Designing a Nanobody Against an Activator of HSP90 ATPase 1 Family Protein

The target is an Activator of HSP90 ATPase 1 family protein from Sphingobacterium, possibly a single domain of it: MERTNTMQFEIAADGRSVHISRQYAAPLEQVWKAWTEASILDQWWAPEPWKCHTKHMDFREGGEWLYSMNGPDGEVAWSRCSYGEIELLSYFEGKDNFCDEHGQPNADMPSMHWRTEFSENEMGTRVENHLRAKSAEDLSQLVDMGFREGFEMGQNNLGDWLANNK

The starting binder is a nanobody, and both chains are numbered sequentially from the first residue shown: QVKLQQSGGGLVQPGGSLRLSCAASESIPYPNFIGWYRQAPGNQRELVATISSSGSTNYADSVKGRFTISRDNAKNTVYLQMNNLEPGDTAVYYCNLKLGYRNVLGGDYWGQGTQVTVSS

Structure prediction before any mutation:
Amino acid sequence: MERTNTMQFEIAADGRSVHISRQYAAPLEQVWKAWTEASILDQWWAPEPWKCHTKHMDFREGGEWLYSMNGPDGEVAWSRCSYGEIELLSYFEGKDNFCDEHGQPNADMPSMHWRTEFSENEMGTRVENHLRAKSAEDLSQLVDMGFREGFEMGQNNLGDWLANNK
Amino acid sequence: QVKLQQSGGGLVQPGGSLRLSCAASESIPYPNFIGWYRQAPGNQRELVATISSSGSTNYADSVKGRFTISRDNAKNTVYLQMNNLEPGDTAVYYCNLKLGYRNVLGGDYWGQGTQVTVSS
Repeated sequence: MERTNTMQFEIAADGRSVHISRQYAAPLEQVWKAWTEASILDQWWAPEPWKCHTKHMDFREGGEWLYSMNGPDGEVAWSRCSYGEIELLSYFEGKDNFCDEHGQPNADMPSMHWRTEFSENEMGTRVENHLRAKSAEDLSQLVDMGFREGFEMGQNNLGDWLANNK
Repeated sequence: QVKLQQSGGGLVQPGGSLRLSCAASESIPYPNFIGWYRQAPGNQRELVATISSSGSTNYADSVKGRFTISRDNAKNTVYLQMNNLEPGDTAVYYCNLKLGYRNVLGGDYWGQGTQVTVSS
């Protein structure tokens, strides 16, 4: 039996870029909505036992997504994604910032650039995430702290959500 | 790689006080949560208190008003001040680090454990 990849995670030769790829057995429009609608993101974004809660989302160039990640023991971490270029049903770009509950950025913490790309194929929809850190050291620390594993858990949640919401 | 070093603990009489320390080996440039958990023999590990990198605290009901968690950013150290100790506070106390960034990173960083024993 040939093994099917669930998530591919490749650090680039420069040590500071990551290419994450995952295939979903769902139509392009459904997968796009799952990444761009707050009510759906809240259902899959956080790896268990954490939960995602959107305060507000304005999905447009220059808009933002302000949300919290809520841990099982009362932990609350706020983040803001500031959207850059958006091409409907194709890709969007953003910059992540750590923040307070009002979206005020924490200038002492790093920001990360993301590009998320969507393509339709015979098996459904392929999603590719490109992360660029400011340095190889920043990326190495993020990976050492479990980023790959946490992101994969979120992607598994998305797969489950898509299967249950055909 | 972040490591957590605990200190403090020991034997104390009921009503006494102890202070536990948990030092991280480096500063963490992401939102993070450092907490204390305890485990008595035969029991599950349970929450005692947490403090976020922004200073927000949370306490288990059983310790509210008696225990205080605090953070010294200059030393990358979190403290648990335990006052009015009771025999039921006897346990091994563990510190824990969790990180918060786009999809929560796992909180699998644990200190080595510190025994606290409250007996007359």

Every structure and every binding outcome described here was computed, not measured.

The first round made one mutation, F33L, in CDR1. In the starting design, which served as the first baseline, Phe33 packed against the target's Trp50, Glu75, Val76 and Ala77. The variant scored far below the baseline. The model no longer settled on a dependable placement, so Leu33 has no contacts to read, and nothing in the old ones explains why so modest a change cost so much.

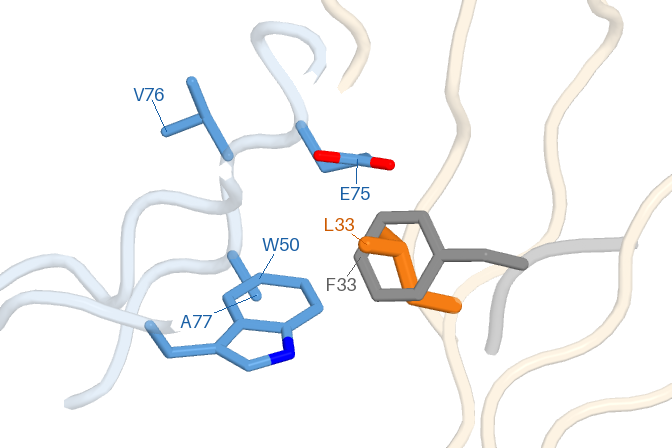
Close-up of F33L, with the old side chain in gray, the new one in orange and the target's Trp50, Glu75, Val76 and Ala77 in blue. In every panel, a dashed line is a polar contact in that particular model; the text follows the consensus of the predictions, so the two can differ.

The next round paired P31R in CDR1 with G100D in CDR3. Pro31 had packed on the target's Phe98 and Met109, while Gly100 only grazed Ala77 and Phe98. By the score, the pair was far inferior to the baseline, again without a reliable pose. A likely reason is that both mutations put a charge beside mostly nonpolar target residues.

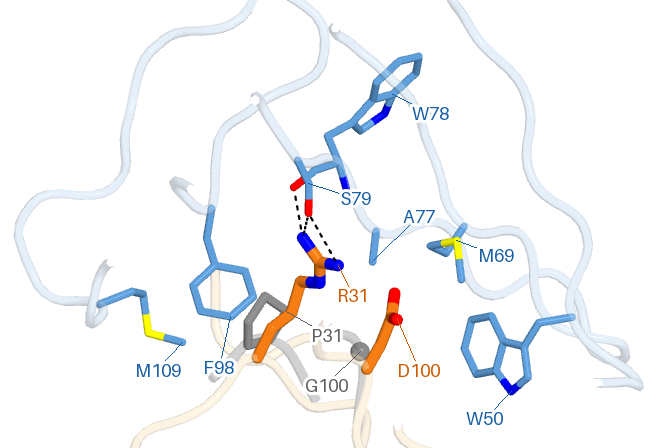
Close-up of P31R and G100D, with target residues including Ala77, Phe98 and Met109.

Two CDR1 mutations followed, Y30F and F33G. Tyr30 had packed on the target's Phe98, Pro110, Met112 and Leu142, and its side chain hydrogen-bonded to the backbone of Asp138; Phe33 had the contacts described above. The baseline stayed far ahead, and the variant's placement was uncertain. Phenylalanine cannot make tyrosine's hydrogen bond and glycine has no side chain to pack, so either change might be to blame.

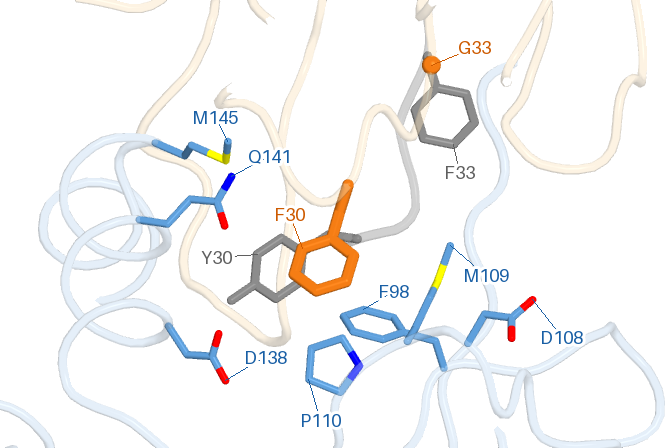
Close-up of Y30F and F33G, the variant laid onto the earlier design's pose, with target residues including Phe98, Pro110, Asp138 and Gln141.

The fourth round tested R102V alone. Arg102, in CDR3, had packed on the target's Trp45, Asp96 and Trp114 and formed a salt bridge with Asp96. The variant scored far below the baseline, and no trustworthy pose emerged. Valine carries no charge, so the loss of the salt bridge is the natural inference.

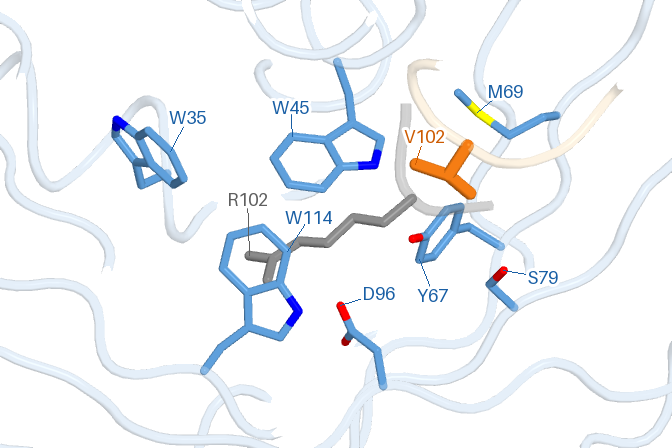
Close-up of R102V, with target residues including Trp45, Asp96 and Trp114.

Position 102 changed again in R102W, this time together with Y109I, also in CDR3. Tyr109 had packed on the target's Met145, with its side chain hydrogen-bonded to the backbone of Asp144. Once more the score fell far below the baseline and the pose was unreliable. Tryptophan is large and aromatic but uncharged, so it could not replace arginine's pairing with Asp96; how much Y109I contributed is unknown.

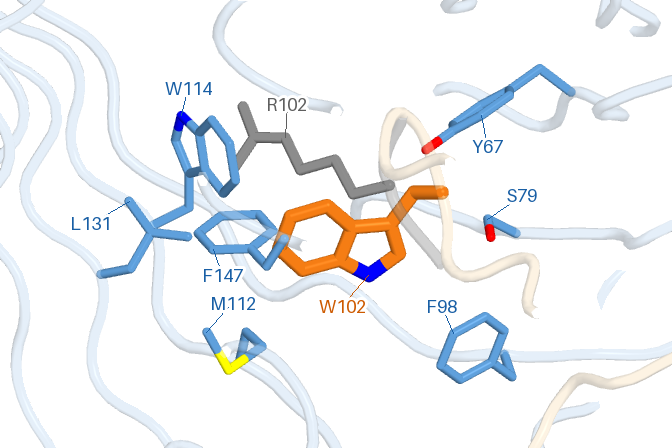
Close-up of R102W, with target residues including Phe98, Met112, Trp114 and Phe147.

Next came P29L in CDR1 and N58Q in CDR2. Pro29 had packed on the target's Gln141, and the side chain of Asn58 had hydrogen-bonded to the backbone of Asp73. This pair was also far inferior by the score and had no dependable placement. The contacts do not say which mutation did the harm, or why.

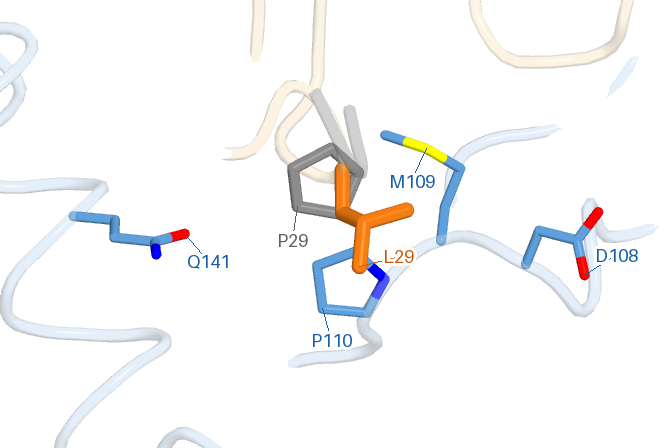
Close-up of P29L, with the target's Asp108, Met109, Pro110 and Gln141.

R102I then replaced the same arginine on its own, putting the same Trp45, Asp96 and Trp114 contacts at stake. It scored far below the baseline, with no pose worth interpreting. Isoleucine, like valine, is nonpolar and cannot pair with an acid.

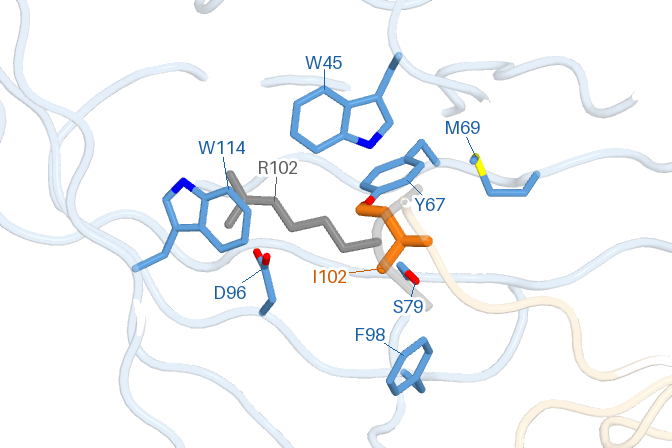
Close-up of R102I, with target residues including Trp45, Asp96 and Trp114.

The eighth round combined P31G in CDR1 with S53Y in CDR2. Pro31 had packed on the target's Phe98 and Met109; Ser53 had merely grazed Met109. The variant scored far above the baseline and replaced it, so both mutations were carried forward. Gly31 kept only a slight touch on Met109, while Tyr53 packed on Asn106 and Met109. Elsewhere, Val104 gained packing on Met145 and Ile28 lost it. Tyrosine's larger aromatic surface may have helped, though the two mutations were never separated.

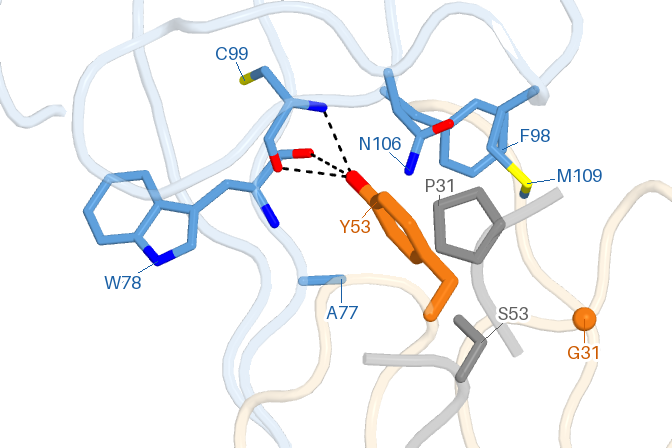
Close-up of P31G and S53Y, with target residues including Ala77, Phe98, Asn106 and Met109.

From this new baseline, a triple variant carried Y30M, R102M and N103Y. Tyr30 now also packed on the target's Gln141 and Met145, Arg102 kept its salt bridge with Asp96, and Asn103, in CDR3, packed on Trp45 and hydrogen-bonded to its backbone. The triple scored far below the baseline and lost a confident placement. Methionine cannot supply arginine's charge, which may be part of the cause.

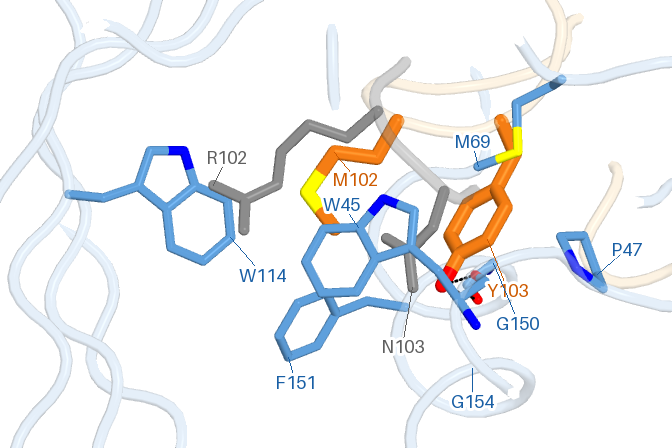
Close-up of R102M and N103Y, with target residues including Trp45, Trp114 and Phe151.

G100L was tried by itself. Gly100 had done little more than brush the target's Phe98 and Met145. The variant scored above the baseline and took its place. Leu100 packed on Met69, probably because a nonpolar side chain now stood where glycine had none. There was a cost: Arg102 lost its packing and salt bridge with Asp96, and Tyr53 lost Asn106.

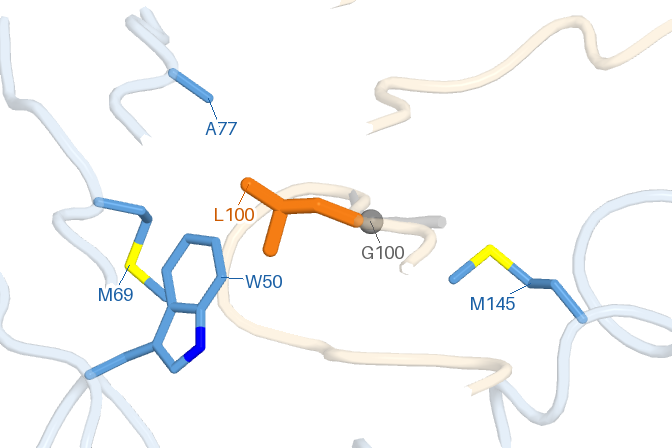
Close-up of G100L, with the target's Trp50, Met69, Ala77 and Met145.

Another single mutation, N103F, replaced an asparagine that packed on the target's Trp45 and Met69 and hydrogen-bonded to the backbone of Trp45. It was far inferior to the baseline by the score, even though Phe103 packed on Trp35, Trp44, Trp45, Phe151 and Gly154. Tyr30 lost its hydrogen bond to Asp138. Phenylalanine's side chain cannot hydrogen-bond as asparagine's did, and the added packing apparently did not compensate.

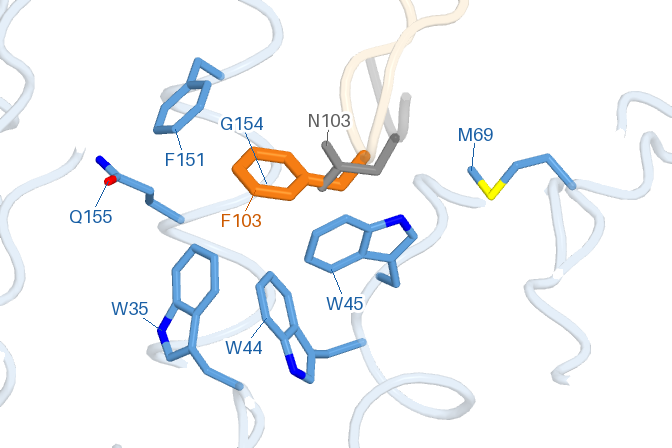
Close-up of N103F, with target residues including Trp35, Trp44, Trp45 and Phe151.

Three mutations came next: N58F, N103W and V104T. Asn58 had hydrogen-bonded to the backbone of the target's Asp73 and packed on Gly74, Asn103 had its Trp45 and Met69 contacts, and Val104, in CDR3, packed on Phe147, Gly150 and Phe151. The result was far below the baseline, with no settled pose. Phe58 could not have kept the side-chain hydrogen bond, but any of the three may have contributed.

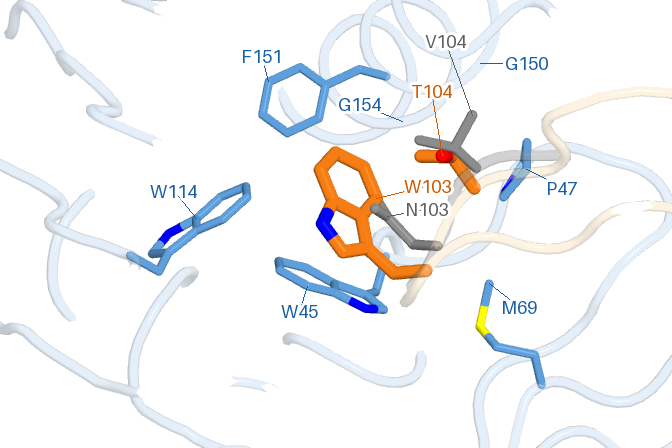
Close-up of N103W and V104T, with target residues including Trp45, Gly150 and Phe151.

The following round joined Y30I, F33H and L99I. Tyr30 packed on the target's Pro110, Met112, Gln141, Leu142 and Met145 and bonded to the Asp138 backbone; Phe33 packed on Trp50, Glu75, Val76 and Ala77; Leu99, in CDR3, packed on Met145. The baseline scored far higher. Ile30 only skimmed Met109, His33 kept Glu75 alone, and Ile99 packed on Phe98 and Met145. Isoleucine has neither tyrosine's ring nor its hydroxyl, a plausible part of the loss.

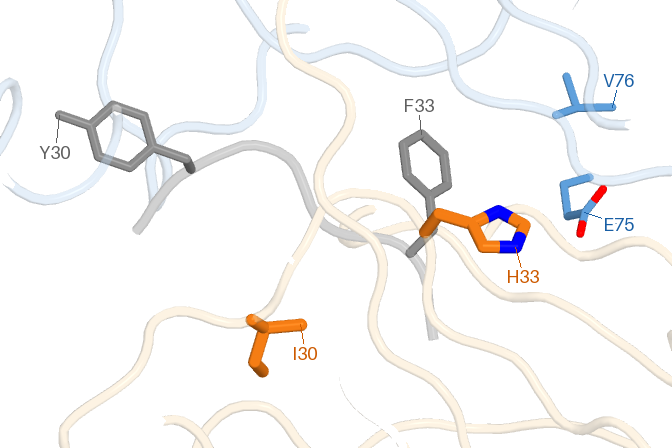
Close-up of Y30I and F33H, the old binder laid onto the new pose, with the target's Glu75 and Val76.

G31P and Y53S, which undid two earlier changes, were then combined with R102M. Gly31 barely met the target's Phe98 and Met109, Tyr53 packed on Ala77 and Met109, and Arg102 packed on Trp45 and Trp114. The variant scored below the baseline, though not drastically. Pro31 packed on Phe98 and Leu142, Ser53 on Phe98 and Met109, and Met102 on Trp45, Asp96 and Trp114. Tyr30 lost its Asp138 hydrogen bond, which may matter more than these local gains.

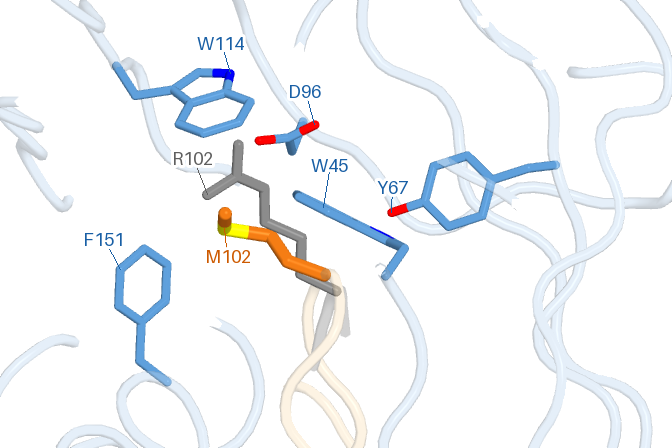
Close-up of R102M, with target residues including Trp45, Asp96 and Trp114.

Next, F33V was combined with T50H in CDR2 and Y109N. Phe33 still had its four contacts, Thr50 grazed the target's Asp73 and Glu75, and Tyr109 just reached Asp144. The trio scored above the baseline, and all three mutations were kept. Val33 retained only Glu75 and Asn109 had no steady contact, but His50 packed on Glu75 and hydrogen-bonded to the Asp73 backbone. Arg102 also regained its salt bridge with Asp96. Histidine's polar ring may suit this acidic edge, though the trio was not dissected.

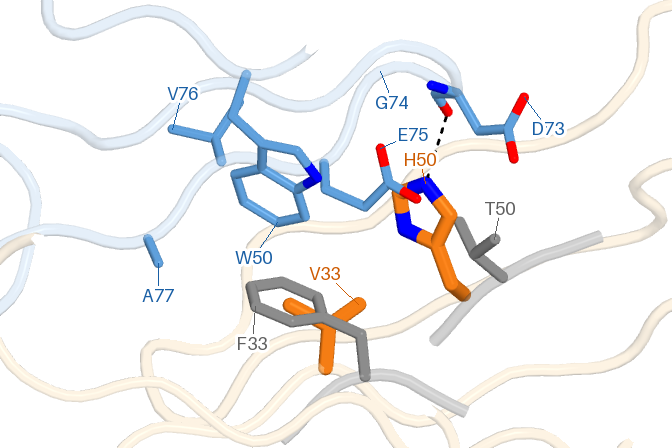
Close-up of F33V and T50H, with target residues including Trp50, Asp73, Glu75 and Val76.

Y53S returned alongside L100I and R102F. Tyr53 packed on the target's Ala77, Phe98 and Met109 and hydrogen-bonded to the Trp78 backbone; Leu100 packed on Ala77; Arg102 had Trp45, Trp114 and the Asp96 salt bridge. The score dropped far below the baseline. Ser53 kept only Met109, Ile100 packed on Trp50, Met69 and Ala77, and Phe102 on Asp96, Met112 and Trp114. Tyr101 lost its hydrogen bonds to Asp96 and Trp114. An uncharged ring beside Asp96 is a likely weakness.

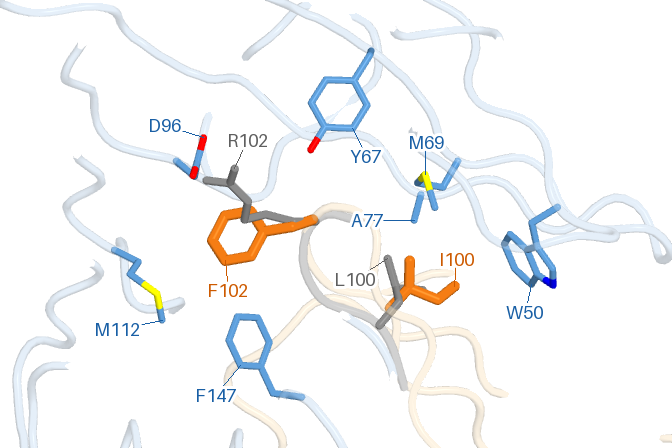
Close-up of L100I and R102F, with target residues including Trp50, Ala77, Asp96 and Met112.

S52A in CDR2 was paired with V104L. Ser52 only touched the target's Val76, and Val104 packed on Phe147, Gly150 and Phe151. The pair scored below the baseline. Both new residues kept their predecessors' contacts, while Leu100 lost Ala77 and Tyr101 lost Phe147. The contacts give no clear reason.

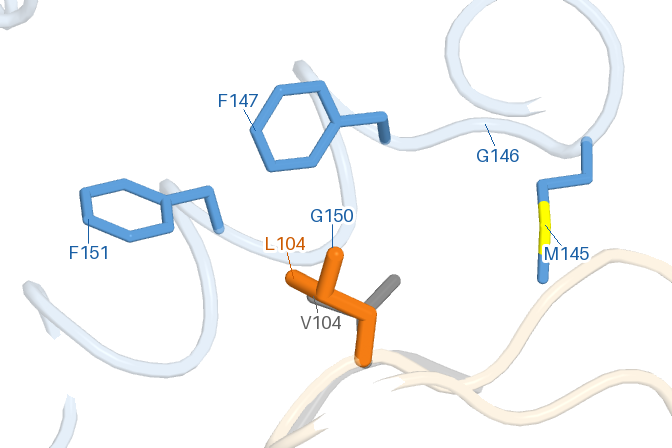
Close-up of V104L, with target residues including Phe147, Gly150 and Phe151.

The best design overall therefore carries P31G, S53Y, G100L, F33V, T50H and Y109N, and it scored far above the starting binder: QVKLQQSGGGLVQPGGSLRLSCAASESIPYGNVIGWYRQAPGNQRELVAHISYSGSTNYADSVKGRFTISRDNAKNTVYLQMNNLEPGDTAVYYCNLKLLYRNVLGGDNWGQGTQVTVSS

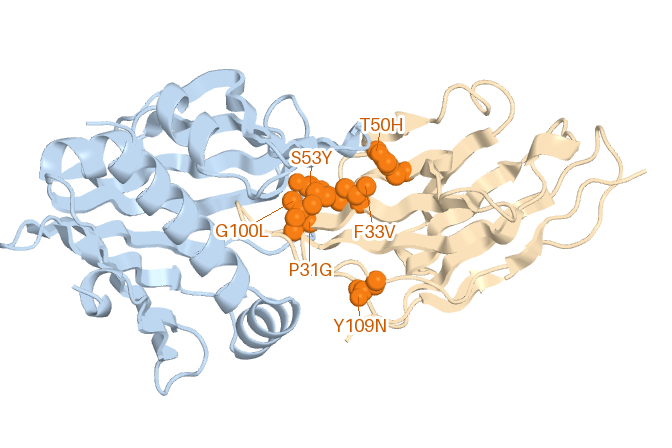
The whole final complex, with the target in pale blue, the binder in pale orange and the side chains that differ from the start as orange spheres.

What does this target want from a binder? The predictions most consistently favor a positive charge at position 102, next to the target's Asp96 and between Trp45 and Trp114. Valine and isoleucine each failed there alone, and tryptophan, methionine and phenylalanine failed in combinations. Position 103 favors asparagine, which hydrogen-bonds to the Trp45 backbone; phenylalanine failed alone, and tyrosine and tryptophan in company. Tyrosine looks best at position 30, where it combines packing with a hydrogen bond to Asp138, although its replacements were always tested with other changes.

A nonpolar leucine at position 100 is favored over glycine on direct evidence. Tyrosine at 53 appeared in a much better pair, and both variants that returned it to serine scored lower, again with other mutations present. Histidine at 50 and valine at 33 are supported only as part of a trio, and leucine at 33 failed in an earlier background. Valine at 104 suits the pocket around Phe147 and Phe151, with threonine and leucine appearing only in losing combinations. The predictions advise against uncharged residues at 102, against trading Asn103 for an aromatic, and, more tentatively, against placing charge at 31 or 100.